# Mutating a nanobody against an Actinomycetota protein

The target was a formaldehyde-activating enzyme domain-containing protein from Actinomycetota.

Target sequence: MDLHELDGRVGEGWGGAAPNGSHVNVVLARRGSPTAAAAVGMLAHPSPGHTPVLCCVGPTPQEYEPIWPPTLMMNKATALEEGHQTITWGAAQLGIGQGVLDAVADGLIEASGDLIVLVAVWVDPHAHDETAVRESNRTAVRKALATCVHGRDPHAAARLVAERDSLTSPFYSGS

Starting nanobody, numbered sequentially along the chain: EVQLVESGGGLVQAGGSLRLSCVASGIRVRLTILAWYRQPPGNERDWVATIVANIEAYADSVKGRFTVSRDNAKNTLYLQMNSLEPEDTATYYCWDFRHQIWGQGTLVTVSS

In silico complex, binder last:
Amino acid sequence: MDLHELDGRVGEGWGGAAPNGSHVNVVLARRGSPTAAAAVGMLAHPSPGHTPVLCCVGPTPQEYEPIWPPTLMMNKATALEEGHQTITWGAAQLGIGQGVLDAVADGLIEASGDLIVLVAVWVDPHAHDETAVRESNRTAVRKALATCVHGRDPHAAARLVAERDSLTSPFYSGS
Amino acid sequence: EVQLVESGGGLVQAGGSLRLSCVASGIRVRLTILAWYRQPPGNERDWVATIVANIEAYADSVKGRFTVSRDNAKNTLYLQMNSLEPEDTATYYCWDFRHQIWGQGTLVTVSS
């Protein structure tokens, strides 16, 4: 699938289990597109505890390099506690980077400077296991990118319509 | 100790050009998300442009007129502003998303 067909594609995925689980939302944008401008514009007024970063990897700060395609992450869960901040921008960032590179290795997307991967990540505020969080985010991003490229299963969409009266949510306790 | 220092503002006639600079210390501009914002008199700060990796994004109001760029060796972010209009009058700030800091700002006044 070429770059202009990927522009504006969205996906999501869960990875891992409590308390070391994560959820991601992913938007793909072509460099210079209205999608890219809108997504960057959404980051223009960050709230306290929410920080967009360019995903970088490397063994030391002097050797850091951005992953390709360029990947911009922002956290959905407010990260004010030092441990949550560290695991979000440490282990989760690394897992996100691995998941994007998995998609490149699998041929889902190309390592192109003309594609932006925008990732909004929820990292469990009680997360404490760096390896588990890295794996959670790797898994979540791979799922989200597969949806961006392949689209949603139409049988799943029809099921949600059929079941709409009985839908629930993790943060909804009503009937 | 991250610092951002803007410069290059001034008075310019409509249709003119100006280049703003933002010298960074305590961060490497190549590895971060940096942006220009502006605050028109009596208004909130508005996003102008962002540079990250090889990607530039612009607010609709400045597309085609402004160019954001960086010089990694000088650790400096630039904003080239062409075809300036009176509505571009504002204090211009650079912003580092990671450390959530502003520079002191540099005033641009565009006369009609």
């Amino acid at each position: 699938m070429d770059l202009h067909e990927l522009d504006g594609r969205v996906g999501e995925g869960w990875g891992g289990a409590a308390p070391n689980g994560s959820h991601v939302n992913v938007v793909l944008a072509r460099r210079g597109s209205p999608t890219a401008a809108a997504a960057v514009g959404m980051l223009a007024h960050p709230s306290p505890g929410h920080t967009p970063v360019l995903c970088c990897v490397g063994p030391t700060p002097q050797e850091y390099e951005p992953i390709w395609p360029p990947t911009l992450m922002m956290n959905k869960a407010t990260a004010l506690e030092e441990g949550h901040q560290t695991i979000t921008w440490g282990a989760a960032q690394l897992g996100i980077g691995q998941g994007v590179l998995d998609a490149v290795a699998d041929g889902l997307i190309e390592a192109s400077g003309d594609l932006i991967v925008l990732v909004a990540v929820w990292v469990d505020p009680h997360a404490h296991d760096e390896t588990a969080v890295r794996e959670s985010n790797r898994t979540a991003v791979r799922k989200a990118l597969a949806t961006c490229v392949h689209g949603r299963d139409p049988h799943a969409a029809a099921r949600l319509v059929a079941e709409r009266d009985s839908l629930t949510s993790p943060f909804y306790s009503g009937s | 100790e991250v610092q951002l220092v803007e410069s290059g503002g001034g008075l310019v006639q409509a249709g003119g050009s100006l280049r703003l600079s933002c010298v960074a210390s305590g961060i490497r501009v190549r590895l971060t998300i940096l942006a220009w914002y502006r605050q028109p008199p009596g208004n909130e700060r508005d996003w102008v442009a962002t540079i990250v990796a090889n990607i530039e994004a612009y607010a609709d109001s400045v597309k085609g007129r402004f160019t954001v760029s960086r010089d990694n060796a000088k650790n400096t972010l630039y904003l080239q502003m062409n075809s300036l209009e009176p509505e571009d009058t504002a204090t211009y700030y650079c912003w580092d998303f990671r450390h959530q800091i502003w520079g002191q700002g540099t005033l641009v006044t565009v006369s009609s």

All structures and outcomes described here were computed, and none was measured.

## 1. A53Q/Q100F

The binder's Ala53, in CDR2, rested against target Pro70, while its Gln100, in CDR3, hydrogen-bonded to target Thr51. Under A53Q/Q100F, predicted affinity fell, and the starting design remained the running best.

The variant could not be placed reliably. Glutamine may have crowded the proline, and phenylalanine's side chain cannot make the Thr51 bond, but the two effects were not separated.

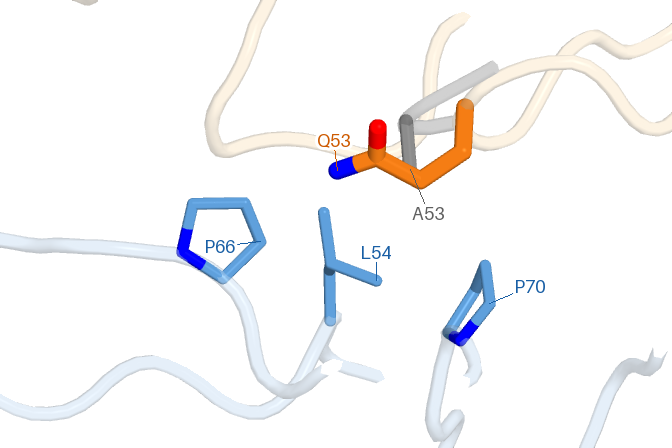
A53Q near target Leu54, Pro66 and Pro70, with the old side chain gray, the new one orange and target residues blue. Only one of the repeated predictions is pictured each time, with dashes for its possible hydrogen bonds; the description keeps to bonds found in a majority of the models.

## 2. F97N/Q100R

In CDR3, Phe97 lay against target Leu43, Pro46 and Pro52, and Gln100 bonded to target Thr51. The modeled complex suggested that F97N/Q100R tightened binding, making this variant the running best.

Asn97 hydrogen-bonded to the target's Pro52 backbone. Arg100 kept the Thr51 bond, leaned on target Pro46 and bonded to the His50 backbone. Elsewhere, binder Asn54 gained a bond to the backbone of target Gly113. Hydrogen-bond donors probably suited the target loop's exposed carbonyls, though neither mutation could be credited alone.

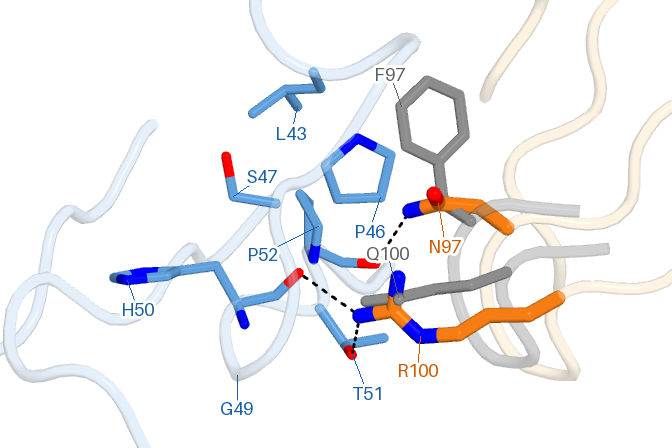
F97N/Q100R beside target Leu43, Pro46, His50, Thr51 and Pro52.

## 3. R28Y/I33K

In CDR1, Arg28 bonded to the backbone of target Pro61 and Gln62, and Ile33 sat against target Pro52 and Val53. R28Y/I33K appeared to impair predicted binding severely and was dropped.

No dependable pose emerged. Lysine may have buried a charge against a nonpolar surface, while tyrosine may have failed to replace arginine's bonds.

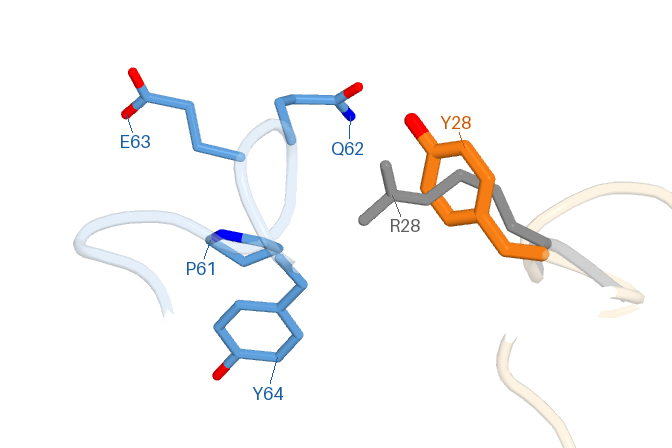
R28Y, laid onto the earlier design's pose, near target Pro61, Gln62 and Tyr64.

## 4. T50I/I55W

Both CDR2 residues touched Val40 on a target helix, and Ile55 also reached target Ala36 and Ile116. Under T50I/I55W, computed affinity declined, so neither mutation was kept.

Ile50 extended to target Leu43 and Ala44. Trp55 left Val40 and spread toward target Arg30, Arg31 and Asp114. Touching more of the target did not ensure a better fit; the bulky indole may have sat awkwardly, although Ile50 could also have been responsible.

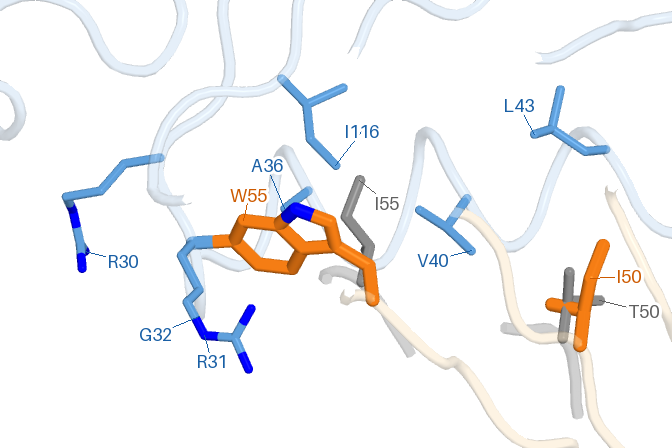
T50I/I55W among target Arg30, Arg31, Ala36, Val40, Leu43 and Ile116.

## 5. R28H/L31N

Binder Arg28 bonded to the target backbone at Pro61 and Gln62, while Leu31, also in CDR1, contacted target Cys56, Tyr64, Glu65 and Pro66. The modeled complex suggested that R28H/L31N left binding about the same, and the running best stood.

His28 retained the Gln62 bond. Asn31 stayed against Cys56 and Tyr64 and bonded to the latter's backbone, while binder Arg98 picked up target Leu54 and Tyr64. New interactions plausibly offset those lost.

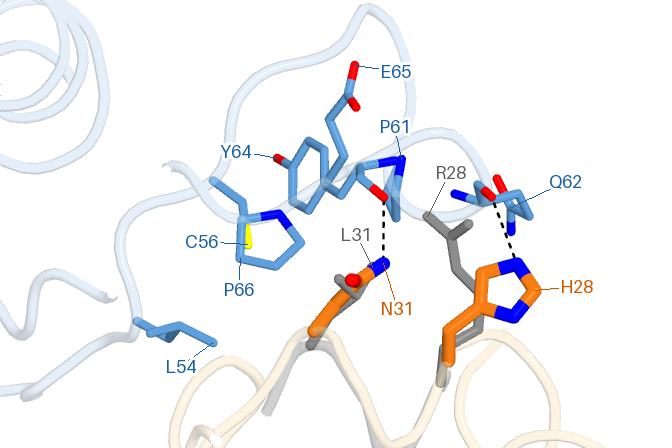
R28H/L31N beside target Cys56, Pro61, Gln62, Tyr64 and Pro66.

## 6. R28F/V52W

Binder Arg28 bonded to the target's Pro61 and Gln62 backbone, and Val52, in CDR2, nestled among target Val40, Leu54 and Leu72. R28F/V52W appeared to weaken predicted binding greatly and was discarded.

The position of the binder became uncertain. Tryptophan was probably too large for a space that fitted valine, and phenylalanine offered no side-chain hydrogen bonds; either could have mattered.

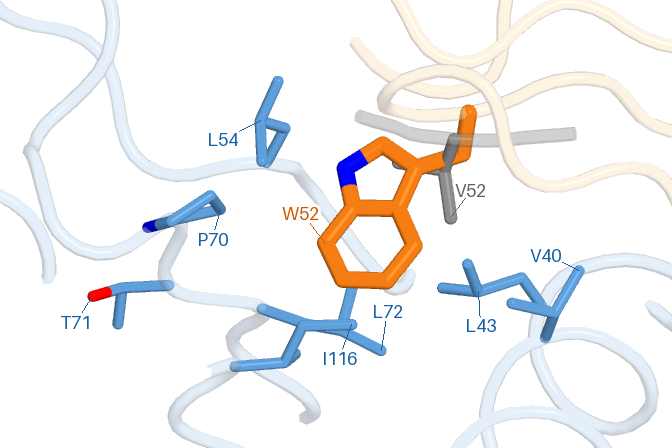
V52W among target Val40, Leu43, Leu54, Pro70 and Leu72.

## 7. N54F

The binder's Asn54, in CDR2, lay against target Arg31 and bonded to the backbone of target Gly113. Under N54F, predicted affinity dropped sharply, so asparagine stayed.

No convincing complex was modeled. Because this mutation came alone, the loss belonged to position 54, where a small polar amide seemed to meet the target backbone in a way an aromatic ring could not.

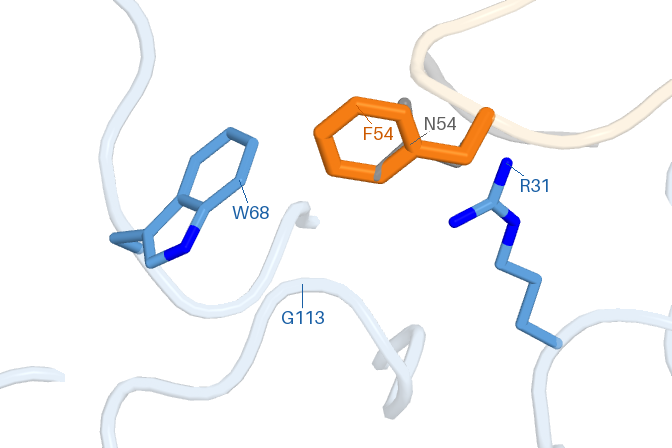
N54F near target Arg31, Trp68 and Gly113.

## 8. I33Y/V52K

Binder Ile33 touched target Pro52 and Val53, and binder Val52 touched target Val40, Leu54 and Leu72. The modeled complex suggested that I33Y/V52K loosened binding greatly, and the pair was set aside.

The variant found no trustworthy placement. Both positions faced nonpolar surfaces, where tyrosine's bulk, lysine's charge or both were probably hard to accommodate.

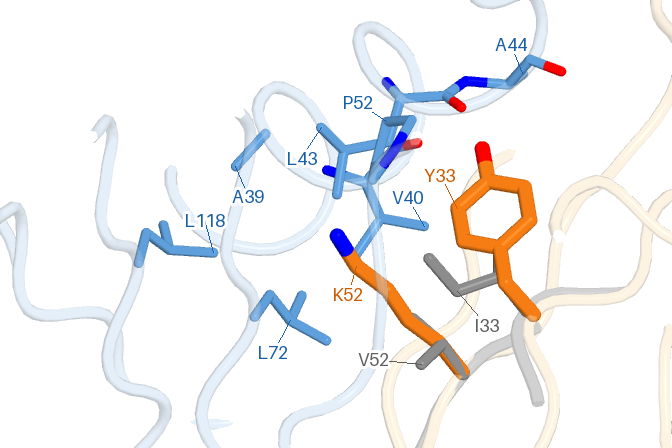
I33Y/V52K, laid onto the earlier design's pose, among target Val40, Leu43, Pro52 and Leu72.

## 9. I55L

Binder Ile55 sat between the target helix, at Ala36 and Val40, and Ile116 on a target strand. I55L appeared to improve predicted binding and became the running best.

Leu55 kept Val40 and Ile116 and exchanged Ala36 for target Arg31. Binder Ala53 reached target Leu54 and binder Arg98 reached target Thr51, although binder Asn97 lost its bond to target Pro52. Leucine is the same size as isoleucine but branches farther from the backbone, so the gain likely came from shape.

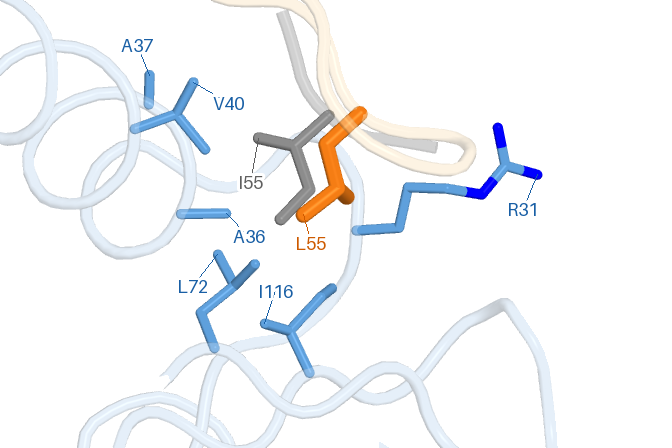
I55L among target Arg31, Ala36, Val40 and Ile116.

## 10. L55R

Binder Leu55 contacted target Arg31, Val40 and Ile116. Under L55R, computed affinity fell steeply, and leucine was retained.

The pose could no longer be trusted. Arginine would have brought a positive charge into a largely hydrophobic site beside target Arg30 and Arg31, a likely mismatch.

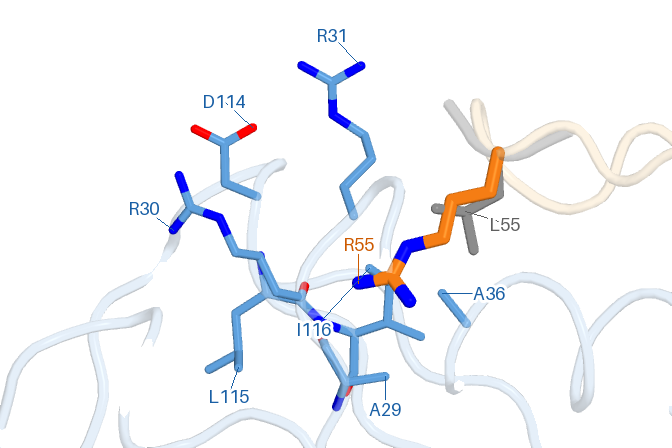
L55R, laid onto the earlier design's pose, near target Arg30, Arg31, Ala36, Asp114 and Ile116.

## 11. L55F/R98K

Binder Leu55 lay against target Arg31, Val40 and Ile116, while Arg98, in CDR3, touched target Thr51. The modeled complex suggested that L55F/R98K strengthened binding, and both mutations were carried forward.

Phe55 contacted target Arg31, Ala36, Leu115 and Ile116, and Lys98 kept Thr51. The ring may have filled the space between helix and strand better than leucine, though a contribution from lysine could not be excluded.

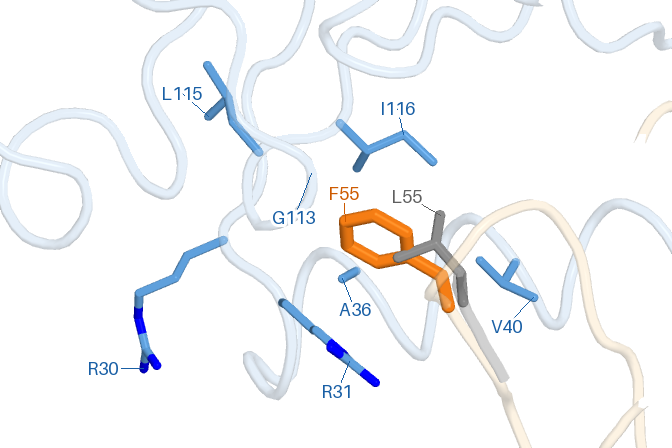
L55F among target Arg31, Ala36, Val40, Leu115 and Ile116.

## 12. T32N/H99R

Neither Thr32 in CDR1 nor His99 in CDR3 made lasting contact with the target. T32N/H99R appeared to improve predicted binding, giving a new running best.

Neither replacement engaged the target steadily either. Instead, binder Ile33 reached target Leu72, binder Trp95 met target Pro46, and the framework's Tyr37 moved its backbone-directed bond from target Ala44 to His45. Binder Asn97 lost a bond to target Leu43. The loops may have settled differently, but the contacts gave no direct explanation.

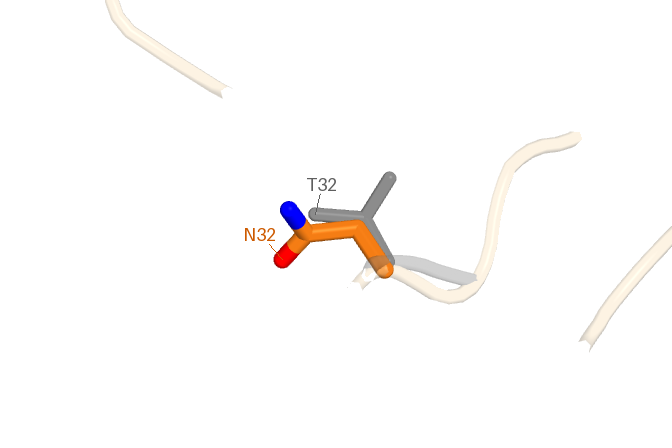
T32N, with no target residue close enough to be drawn.

## 13. N97H/R100E

Binder Asn97 only grazed target Leu43, Pro46 and Pro52, whereas Arg100 bonded to target Thr51 and the backbone of Pro46, Ser47 and His50. Under N97H/R100E, predicted affinity decreased, and the running best was unchanged.

His97 made firmer contact and bonded to the target's Leu43 backbone, but Glu100 disengaged. A carboxylate cannot donate hydrogen bonds to carbonyls, so losing arginine's network probably outweighed anything histidine added.

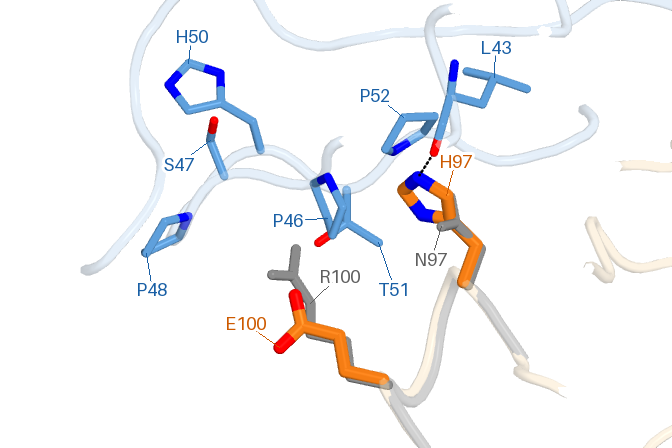
N97H/R100E beside target Leu43, Pro46, Ser47, His50, Thr51 and Pro52.

## 14. R28Y

By this stage, binder Arg28 only brushed target Gln62. The modeled complex suggested that R28Y loosened binding greatly, so arginine stayed.

Tyr28 made only glancing contact with target Pro61. So small a change in contacts did not explain the loss. It did suggest that tyrosine could have contributed to the result in variant 3.

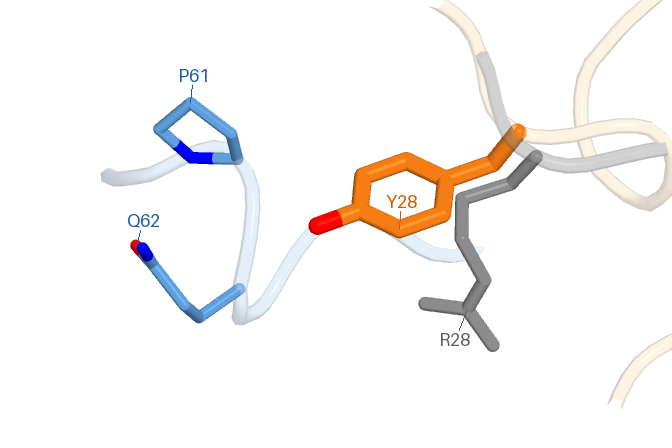
R28Y near target Pro61 and Gln62.

## 15. N54F/R100Q

Binder Asn54 bonded to target Arg31 and Gly113, while Arg100 gripped the target loop from Pro46 to Thr51. N54F/R100Q appeared to impair predicted binding heavily and was not kept.

Phe54 preserved its backbone's bond to Arg31 and touched target Trp68, but lost Gly113. Gln100 merely skimmed Pro46. Both changes removed hydrogen bonds; since N54F had been damaging alone, glutamine's share was uncertain.

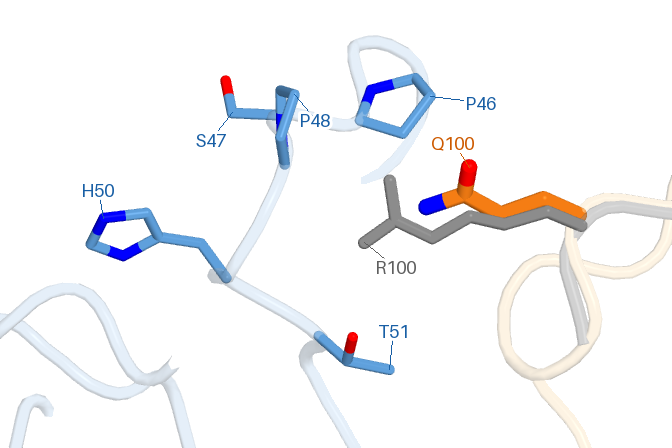
R100Q near target Pro46, Ser47, His50 and Thr51.

## 16. R30K/F55W

The binder's Arg30, in CDR1, lightly touched target Leu54, Tyr64 and Pro66. Its Phe55 contacted target Arg31, Ala36 and Asp114 through Ile116. Under R30K/F55W, computed affinity plunged, and the variant was dropped.

Lys30 only grazed target Leu54. Trp55 gained target Val40 but lost Ala36, Asp114 and Leu115, while binder Ala53 and Asn54 picked up target Trp68. As in variant 4, tryptophan may have been too large, although it was never tested alone.

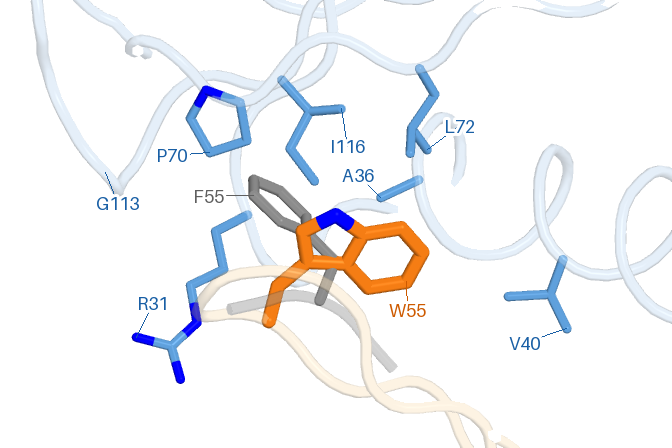
F55W among target Arg31, Ala36, Val40 and Ile116.

## 17. I33Y/F55L

Binder Ile33 was surrounded by target Leu43, Pro52, Val53 and Leu72, and Phe55 lay between the target's helix and strand. The modeled complex suggested that I33Y/F55L weakened binding drastically, so neither change was adopted.

The binder could not be positioned with certainty. Leucine had served well at position 55 earlier, making Tyr33 the likelier cause, perhaps through crowding.

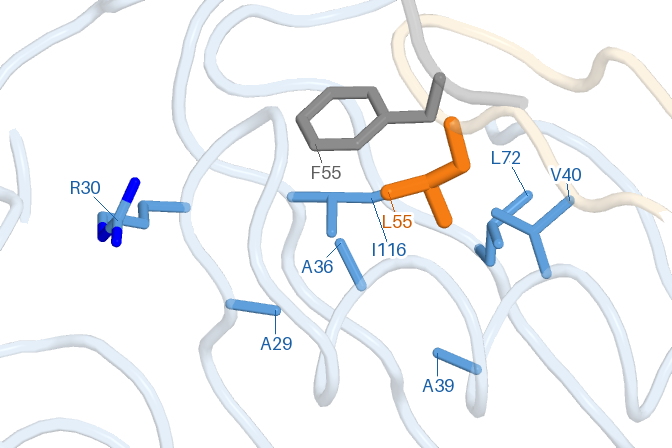
F55L, laid onto the earlier design's pose, near target Ala36, Val40, Leu72 and Ile116.

## 18. L31F/F55N

Binder Leu31 rested against target Cys56, Tyr64 and Pro66, while Phe55 covered the patch around target Ala36 and Ile116. L31F/F55N appeared to reduce predicted binding sharply and was discarded.

No reliable pose resulted. Asparagine probably left the hydrophobic patch poorly filled, and phenylalanine may have crowded the target's Tyr64 loop, but their effects could not be separated.

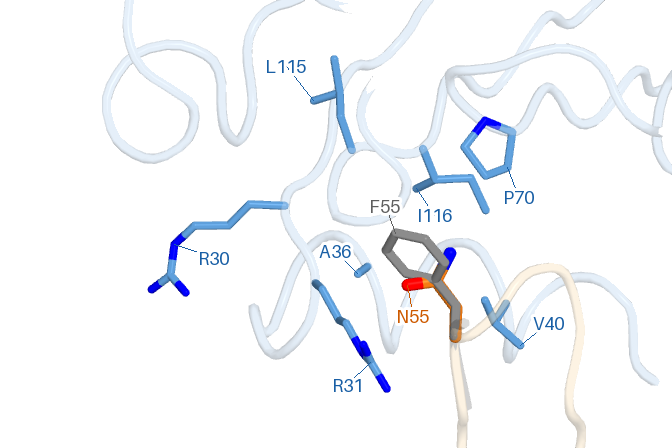
F55N, laid onto the earlier design's pose, near target Arg31, Ala36, Leu115 and Ile116.

## The final design

Variant 12 was the best overall, carrying T32N/I55F/F97N/R98K/H99R/Q100R relative to the start. Its predicted binding was far stronger, and its interface was modeled with confidence.

Final sequence: EVQLVESGGGLVQAGGSLRLSCVASGIRVRLNILAWYRQPPGNERDWVATIVANFEAYADSVKGRFTVSRDNAKNTLYLQMNSLEPEDTATYYCWDNKRRIWGQGTLVTVSS

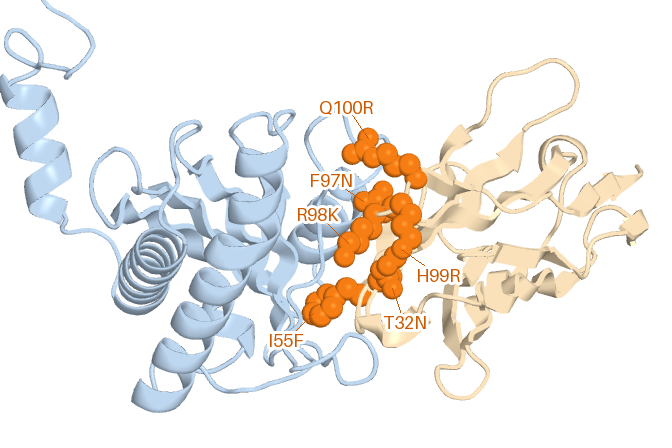
The final complex, with the target pale blue, the binder pale orange and side chains that differ from the start as orange spheres.

## What this target wants from a binder

The predictions favored a snug hydrophobic center. Compact aliphatic side chains at binder positions 33 and 52 fitted the surface formed by target Val40, Leu43, Pro52, Val53, Leu54 and Leu72. At binder position 55, leucine or phenylalanine suited the site near target Arg31 and Ile116. The binder's Leu31, Tyr37, Trp47, Thr50, Ala53, Ala57, Trp95 and Lys98 supplied supporting contacts.

Around that center, the predictions favored hydrogen-bond donors facing the target backbone: binder Asn54 toward target Gly113, and binder Arg100 toward the target loop from Pro46 to Thr51.

They argued against arginine at binder position 55, phenylalanine at 54 and tyrosine at 28, each damaging on its own. Evidence from paired mutations also weighed, less firmly, against aromatic or charged residues at 33 and 52, tryptophan or asparagine at 55, and replacing arginine at 100.